# Nanobody mutations against a DUF1330 protein

The target was a DUF1330 domain-containing protein from Pseudomonadota.

Target sequence: MTAFYIGQHEIDDEAAFADYLKQTRPFIEKHGGRYLTKAGTHEMLEGPRPSRVVVVEFPSKRAIKDWYNDPGYRPLIAKRHAAARSVMIAVEGQ

Starting nanobody, numbered sequentially along the chain: EVQLVESGGGLVQAGGSLRLFCAASGFISSDTIGAWLRQAPGKRREWVALIFFDGDPYYADSVKDRFTISRDNAKNTVSLQMNSLKPEDTAIYFCARMSFSSPTLWGQGTQVTVSS

Co-folded model of the target and the binder:
């Protein structure tokens, strides 16, 4: 059953976060993730506006967990915390 | 409800050392990431250090070579050894635990004050 990773980021360091995104993409793809949304195109209906929104479809919620727990992703977790304050969500598809 | 409790904060002179401890009031899965963050007056909360379940640590550039994060999974604690303290290290220090399946747990914070 497909699942969706949704990332909402408040970017504190634009260059570092851009490098984080570039390096993170192969790990997401390694675990079967497919990016669904075009960067920088979000508009708010209500509420505070995050700097960046990312939506990725994965084959399962387990695949999202396997990406998050991949040892190769660990330095990028640290880099993300250095560059941004994030809300990261995994939700099952129907 | 599991709570995180920080201890070990206080007043210290520049060049001194402190050790912070973070204990959990109940069960926390062994696969959690331990973290320390800090917030100085008038500034945003900033990340200080992370430690993975197997002891693999990562540090902010501002504290590398001076701070050491460690964990003891048997006692369910995370610690931060802070050496060569500077006045700019003055902040409220918060511990956190992060995992895929659970909301991030936060402590209430402990004050560290470094005087010149």
């Amino acid at each position: 059953m497909t699942a969706f990773y949704i990332g909402q980021h408040e970017i504190d360091d634009e260059a570092a976060f851009a490098d984080y995104l570039k390096q993170t993409r192969p790990f997401i793809e390694k675990h079967g993730g497919r990016y669904l949304t075009k960067a920088g195109t979000h508009e708010m209906l209500e509420g505070p506006r995050p700097s960046r929104v990312v939506v990725v479809e994965f084959p399962s919620k387990r695949a999202i967990k396997d990406w998050y727990n991949d040892p190769g992703y660990r330095p990028l977790i640290a880099k993300r915390h250095a560059a941004a304050r994030s809300v990261m969500i995994a939700v099952e598809g129907q | 409800e599991v709570q995180l409790v920080e201890s070990g904060g206080g007043l210290v002179q520049a060049g001194g050392s402190l050790r912070l401890f973070c204990a959990a009031s109940g069960f926390i899965s062994s696969d959690t990431i331990g973290a320390w963050l800090r917030q100085a007056p008038g500034k945003r909360r900033e990340w200080v250090a992370l430690i993975f379940f197997d002891g693999d640590p990562y540090y902010a550039d501002s504290v590398k070579d001076r701070f050491t994060i460690s964990r003891d999974n048997a006692k369910n604690t995370v610690s931060l050894q802070m050496n060569s303290l500077k006045p700019e290290d003055t902040a409220i220090y918060f511990c956190a635990r992060m995992s895929f399946s659970s909301p991030t747990l936060w402590g209430q914070g402990t004050q560290v004050t470094v005087s010149s």

All structures and binding changes described here were computed, and none was measured experimentally.

## 1. Tryptophan at position 53

Tryptophan in place of Phe53, in the nanobody's CDR2, was expected to reduce affinity. The phenylalanine had only grazed target Arg74, whereas the larger indole rested against target Asn69. That new contact brought no benefit, perhaps because the extra bulk fitted awkwardly beside a polar residue. The starting design remained the parent sequence.

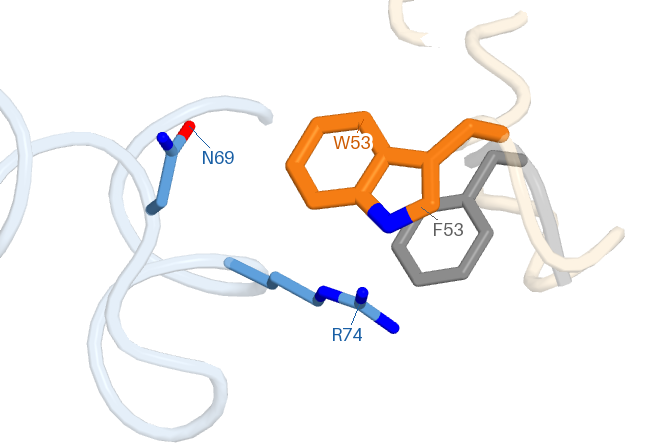
Tryptophan (orange) in place of Phe53 (gray), with target Asn69 and Arg74 (blue). Throughout, dashed lines are the polar contacts of just the one model drawn; the text follows the consensus of the predictions, so the two can differ.

## 2. Arginine at position 33

With arginine in place of Ile33 in CDR1, predicted affinity fell sharply. Isoleucine had lain against target Tyr68, and the mutant could not be placed on the target with confidence. A long, charged side chain probably suited this nonpolar contact poorly.

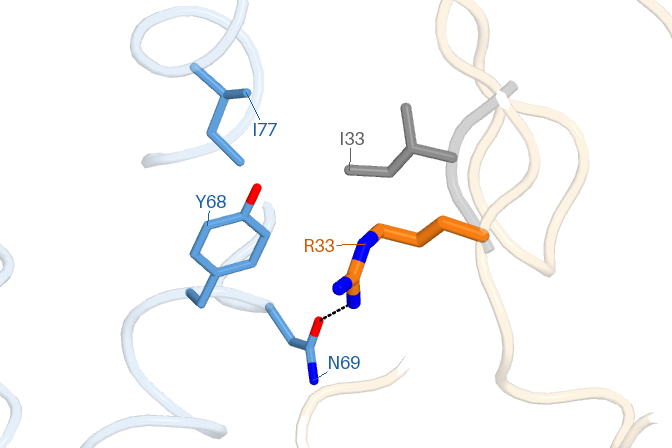
Arginine in place of Ile33, with target Tyr68, Asn69 and Ile77.

## 3. Tryptophan at position 52

Tryptophan in place of Phe52 in CDR2 was predicted to impair binding severely. The phenyl ring had packed against Arg74 and Ile77 on a helical stretch of the target, but no reliable binding mode emerged for tryptophan. Being aromatic was not enough, which suggested that the site was sensitive to shape.

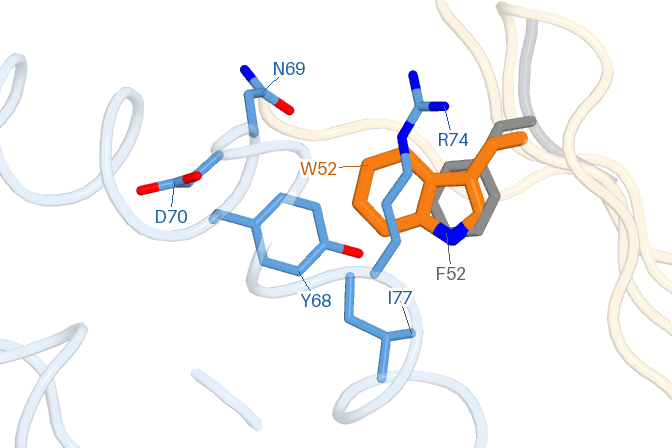
Tryptophan in place of Phe52, overlaid on the parent pose near target Tyr68, Arg74 and Ile77.

## 4. Arginine at position 98

A large drop in predicted affinity followed from arginine in place of Met98 in CDR3. Methionine had packed against target His81, while arginine brought its positive charge close to target Arg80. Nanobody Leu50 also lost its packing with target Ile77 and Ala78, so charge repulsion may have disturbed the surrounding interface.

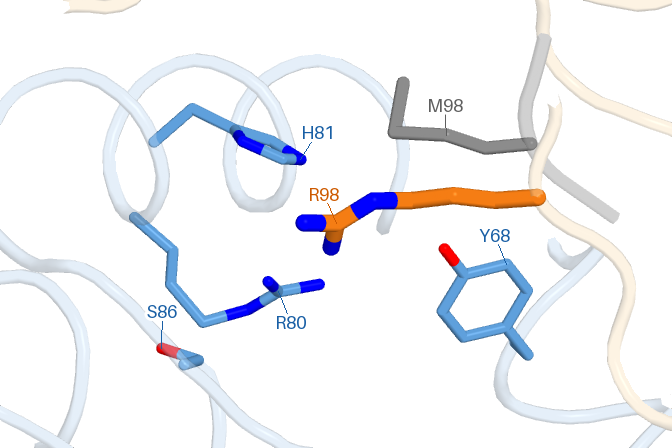
Arginine in place of Met98, with target Arg80 and His81.

## 5. Asparagine at position 100

Asparagine in place of Phe100 in CDR3 was expected to reduce affinity greatly. The ring had nestled among target Lys61, Ile64, Lys65, Tyr68 and Ala90. Of these, asparagine retained only Lys65, and it added a hydrogen bond to target Asn69. That bond apparently could not repay the loss of broad hydrophobic packing.

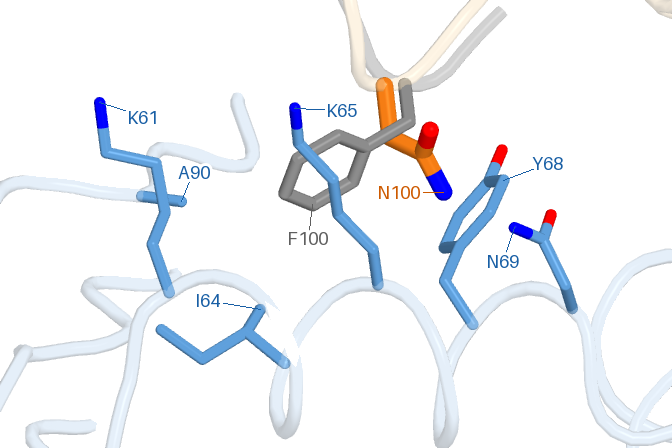
Asparagine in place of Phe100, with target Lys61, Ile64, Lys65, Tyr68, Asn69 and Ala90.

## 6. Tyrosine at position 53

Tyrosine in place of Phe53 left predicted affinity essentially unchanged. The faint contact with target Arg74 disappeared, and nothing persistent replaced it. This position seemed to contribute little directly, tolerating an added hydroxyl better than tryptophan's larger ring system. The parent sequence kept phenylalanine.

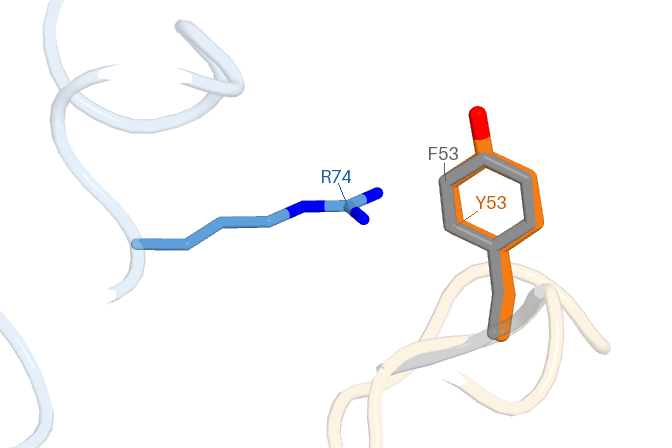
Tyrosine in place of Phe53, with target Arg74.

## 7. Tyrosine at position 98

Predicted affinity rose with tyrosine in place of Met98. Like methionine, tyrosine packed against target His81, but its flat, rigid ring may have matched the histidine better, without the charge that arginine had introduced. Elsewhere, nanobody Arg44 gained packing with target Arg85, and nanobody Leu50 lost packing with target Ile77. This design became the parent sequence.

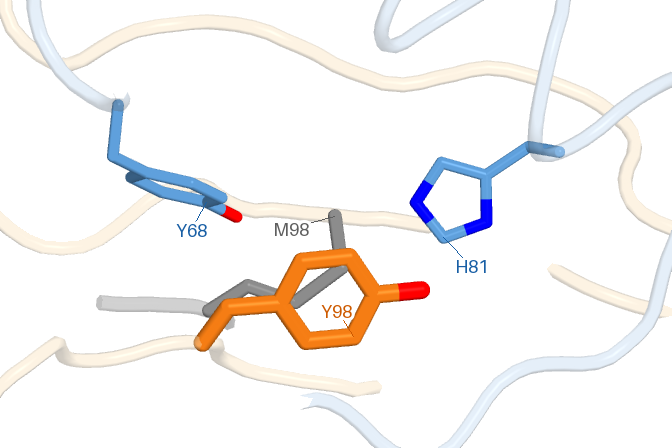
Tyrosine in place of Met98, with target Tyr68 and His81.

## 8. Tryptophan at position 58

Tryptophan in place of Tyr58 in CDR2 was predicted to impair binding strongly. Tyrosine had lain across target Arg74, Pro75 and Ala78, and tryptophan held the proline and alanine but lost the arginine. The wider ring probably could not settle in the same way against this helical surface.

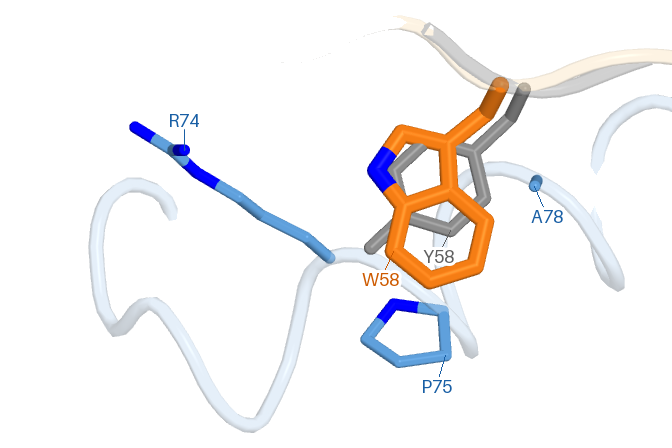
Tryptophan in place of Tyr58, with target Arg74, Pro75 and Ala78.

## 9. Arginine at position 50

Arginine in place of Leu50 in CDR2 sent predicted affinity steeply down. In the parent sequence, leucine only brushed target Ile77, Ala78 and His81, yet the mutant had no dependable docked position. The space beside this largely nonpolar patch may have been unable to accommodate a side chain so different from leucine.

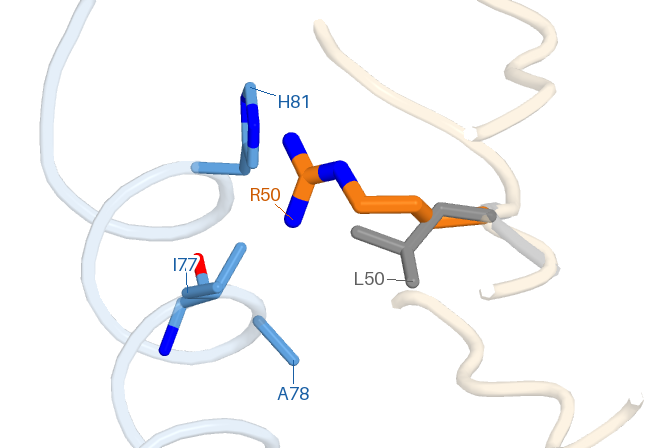
Arginine in place of Leu50, overlaid on the parent pose near target Ile77, Ala78 and His81.

## 10. Glutamine at position 52

Glutamine in place of Phe52 was expected to reduce affinity markedly, and the modelled complex became uncertain. A flexible, polar amide presumably could not reproduce the flat face that phenylalanine had presented to target Arg74 and Ile77.

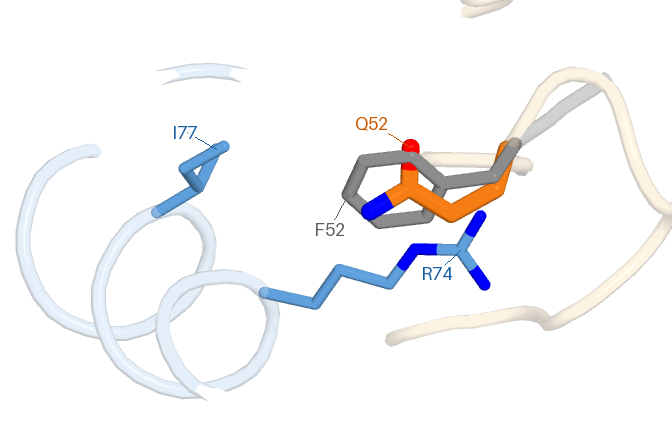
Glutamine in place of Phe52, overlaid on the parent pose near target Arg74 and Ile77.

## 11. Glutamate at position 100

For glutamate in place of Phe100, the predicted loss of affinity was large. Phenylalanine had packed against target Ile64, Lys65 and Ala90 in this parent sequence, whereas glutamate yielded no trustworthy arrangement. The nearby lysine might have seemed a good partner for an acid but, as with asparagine, the site appeared to need nonpolar bulk.

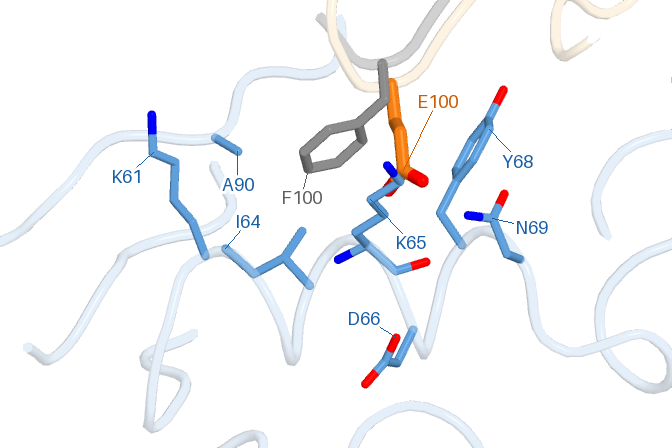
Glutamate in place of Phe100, overlaid on the parent pose near target Ile64, Lys65, Tyr68 and Ala90.

## 12. Valine at position 52

Valine in place of Phe52 was predicted to impair binding badly and left the nanobody's placement unresolved. Although hydrophobic, the short, branched side chain probably could not cover target Arg74 and Ile77 as the ring had.

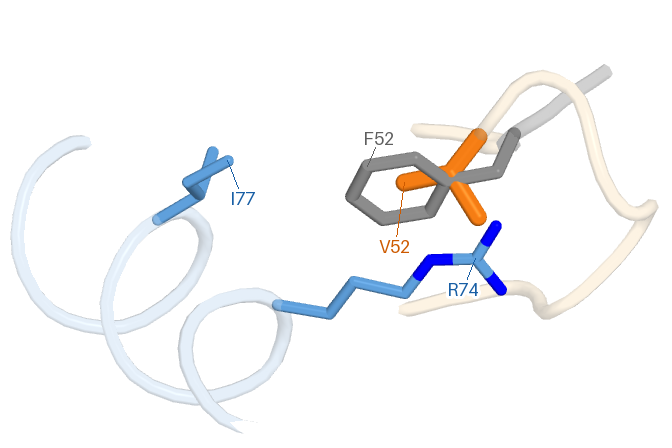
Valine in place of Phe52, overlaid on the parent pose near target Arg74 and Ile77.

## 13. Isoleucine at position 50

Predicted affinity dropped far below that of the parent sequence with isoleucine in place of Leu50. No convincing complex was obtained, and leucine's light contacts with target Ile77, Ala78 and His81 did not explain so large an effect. Isoleucine branches closer to the backbone, so this result and the arginine one may both have reflected a strict shape requirement.

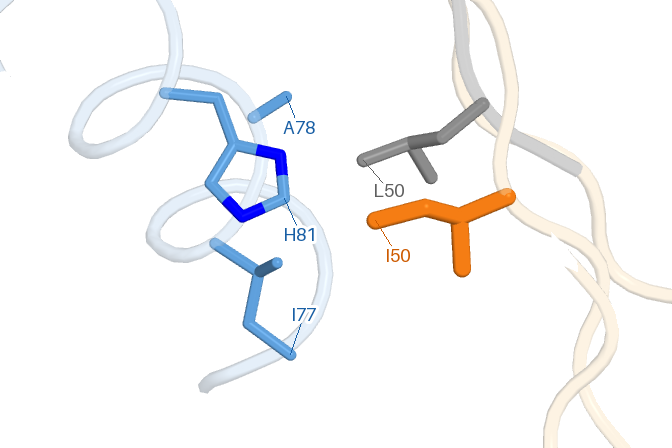
Isoleucine in place of Leu50, with target Ile77, Ala78 and His81.

## 14. Phenylalanine at position 58

Phenylalanine in place of Tyr58 made no appreciable difference to predicted affinity. It preserved the packing with target Arg74, Pro75 and Ala78, although nanobody Arg44 lost its packing with target Arg85. The six-membered ring therefore seemed to matter more than the hydroxyl. Tyrosine stayed in the parent sequence.

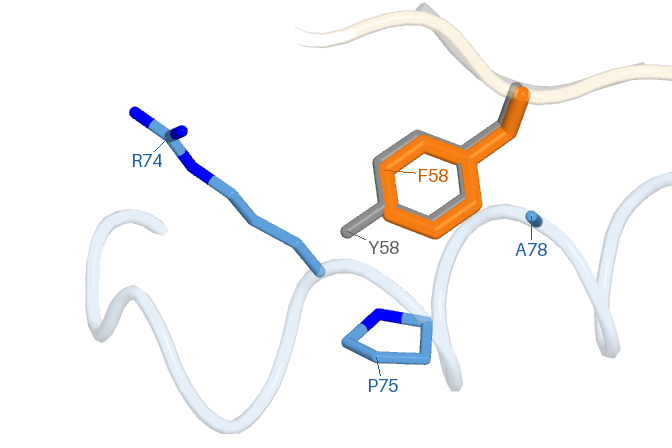
Phenylalanine in place of Tyr58, with target Arg74, Pro75 and Ala78.

## 15. Lysine at position 58

Lysine in place of Tyr58 was expected to reduce affinity drastically. The ring's contacts with target Arg74, Pro75 and Ala78 gave way to a poorly defined complex. Lysine lacked the flat surface shared by tyrosine and phenylalanine, and its charge may also have been unwelcome beside the arginine.

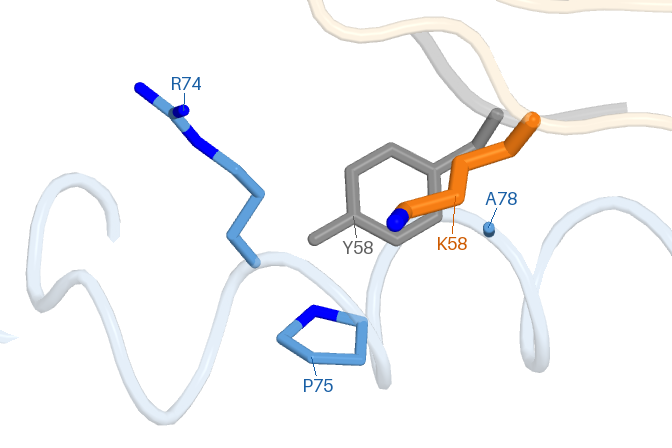
Lysine in place of Tyr58, with target Arg74, Pro75 and Ala78.

## 16. Glycine at position 99

Glycine in place of Ser99 in CDR3 was expected to enhance affinity. Serine had made no lasting contact with the target, and glycine only just reached target Tyr68, too little to explain the gain. Its backbone freedom may have helped the loop seat the flanking Tyr98 and Phe100. This design became the parent sequence, carrying both Tyr98 and Gly99.

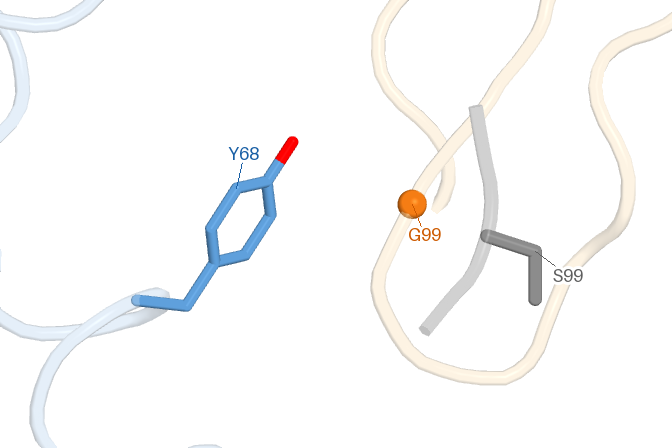
Glycine in place of Ser99, with target Tyr68.

## 17. Leucine at position 52

With leucine in place of Phe52, predicted affinity fell heavily, again without a credible binding mode. Larger, smaller and polar replacements had now all fared poorly, suggesting that the surface formed by target Arg74 and Ile77 specifically suited a phenyl ring.

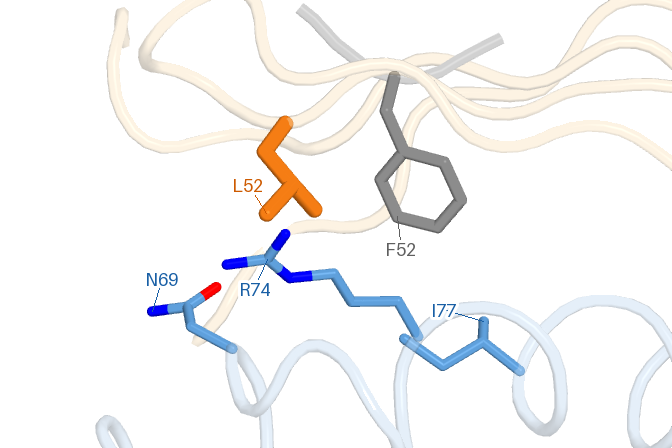
Leucine in place of Phe52, with target Asn69, Arg74 and Ile77.

## 18. Isoleucine at position 102

Predicted affinity held about level with isoleucine in place of Ser102 in CDR3. Neither side chain engaged the target consistently, so the added hydrophobic surface apparently had no partner. Nanobody Ile33 regained packing with target Tyr68 without evident benefit, and the mutation was not carried forward.

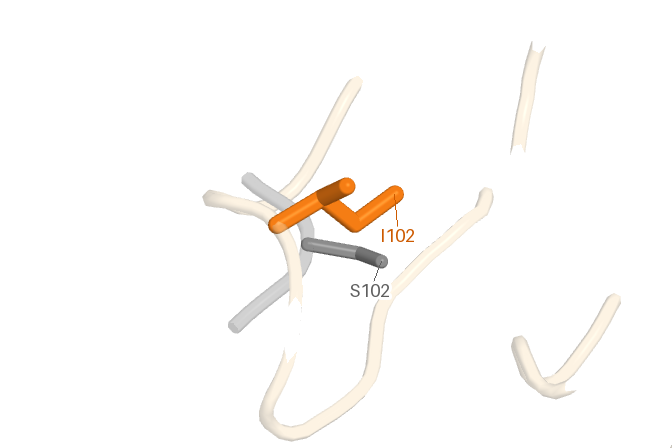
Isoleucine in place of Ser102, with no target residue close enough to be shown.

## Final design and target preferences

The best design was design 16, with tyrosine in place of Met98 and glycine in place of Ser99. Its predicted affinity was far higher than that of the starting nanobody, and its interface was modelled with confidence.

Final sequence: EVQLVESGGGLVQAGGSLRLFCAASGFISSDTIGAWLRQAPGKRREWVALIFFDGDPYYADSVKDRFTISRDNAKNTVSLQMNSLKPEDTAIYFCARYGFSSPTLWGQGTQVTVSS

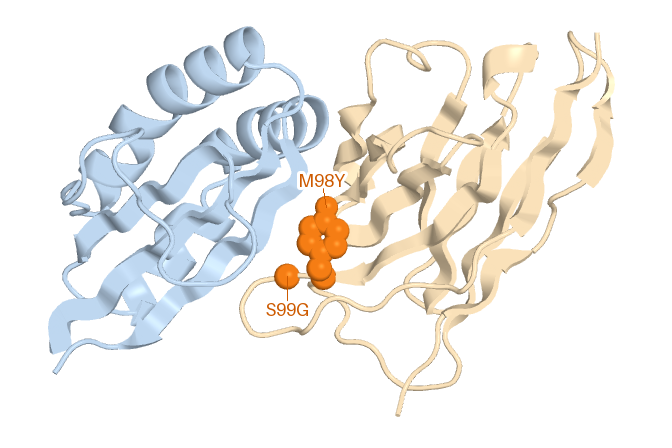
The final complex, with the target in pale blue, the nanobody in pale orange and the mutated positions 98 and 99 as orange spheres.

The predictions favored closely fitted aromatic side chains against the target's helices. Nanobody Phe100 covered target Lys61, Ile64, Lys65, Tyr68 and Ala90, while nanobody Phe52 met target Arg74 and Ile77. Position 58 took tyrosine or phenylalanine against target Arg74, Pro75 and Ala78. Tyrosine was preferred at position 98, where it formed a hydrogen bond to target His81 in the final model, with glycine beside it at position 99.

Other contacts were never tested by mutation. Nanobody Asp54 and Asp56 formed salt bridges with target Arg74, framework Trp47 packed against target Ala78, His81 and Ala82, and framework Arg44 paired with target Asp12 despite lying near the like charge of target Arg85.

The predictions also favored keeping nanobody Ile33 and Leu50, while positions 53 and 102 offered no gain. They argued against positive charge at positions 33, 50, 58 and 98, small polar or acidic residues at 100, tryptophan at 52, 53 and 58, and even seemingly conservative substitutions at 50 and 52.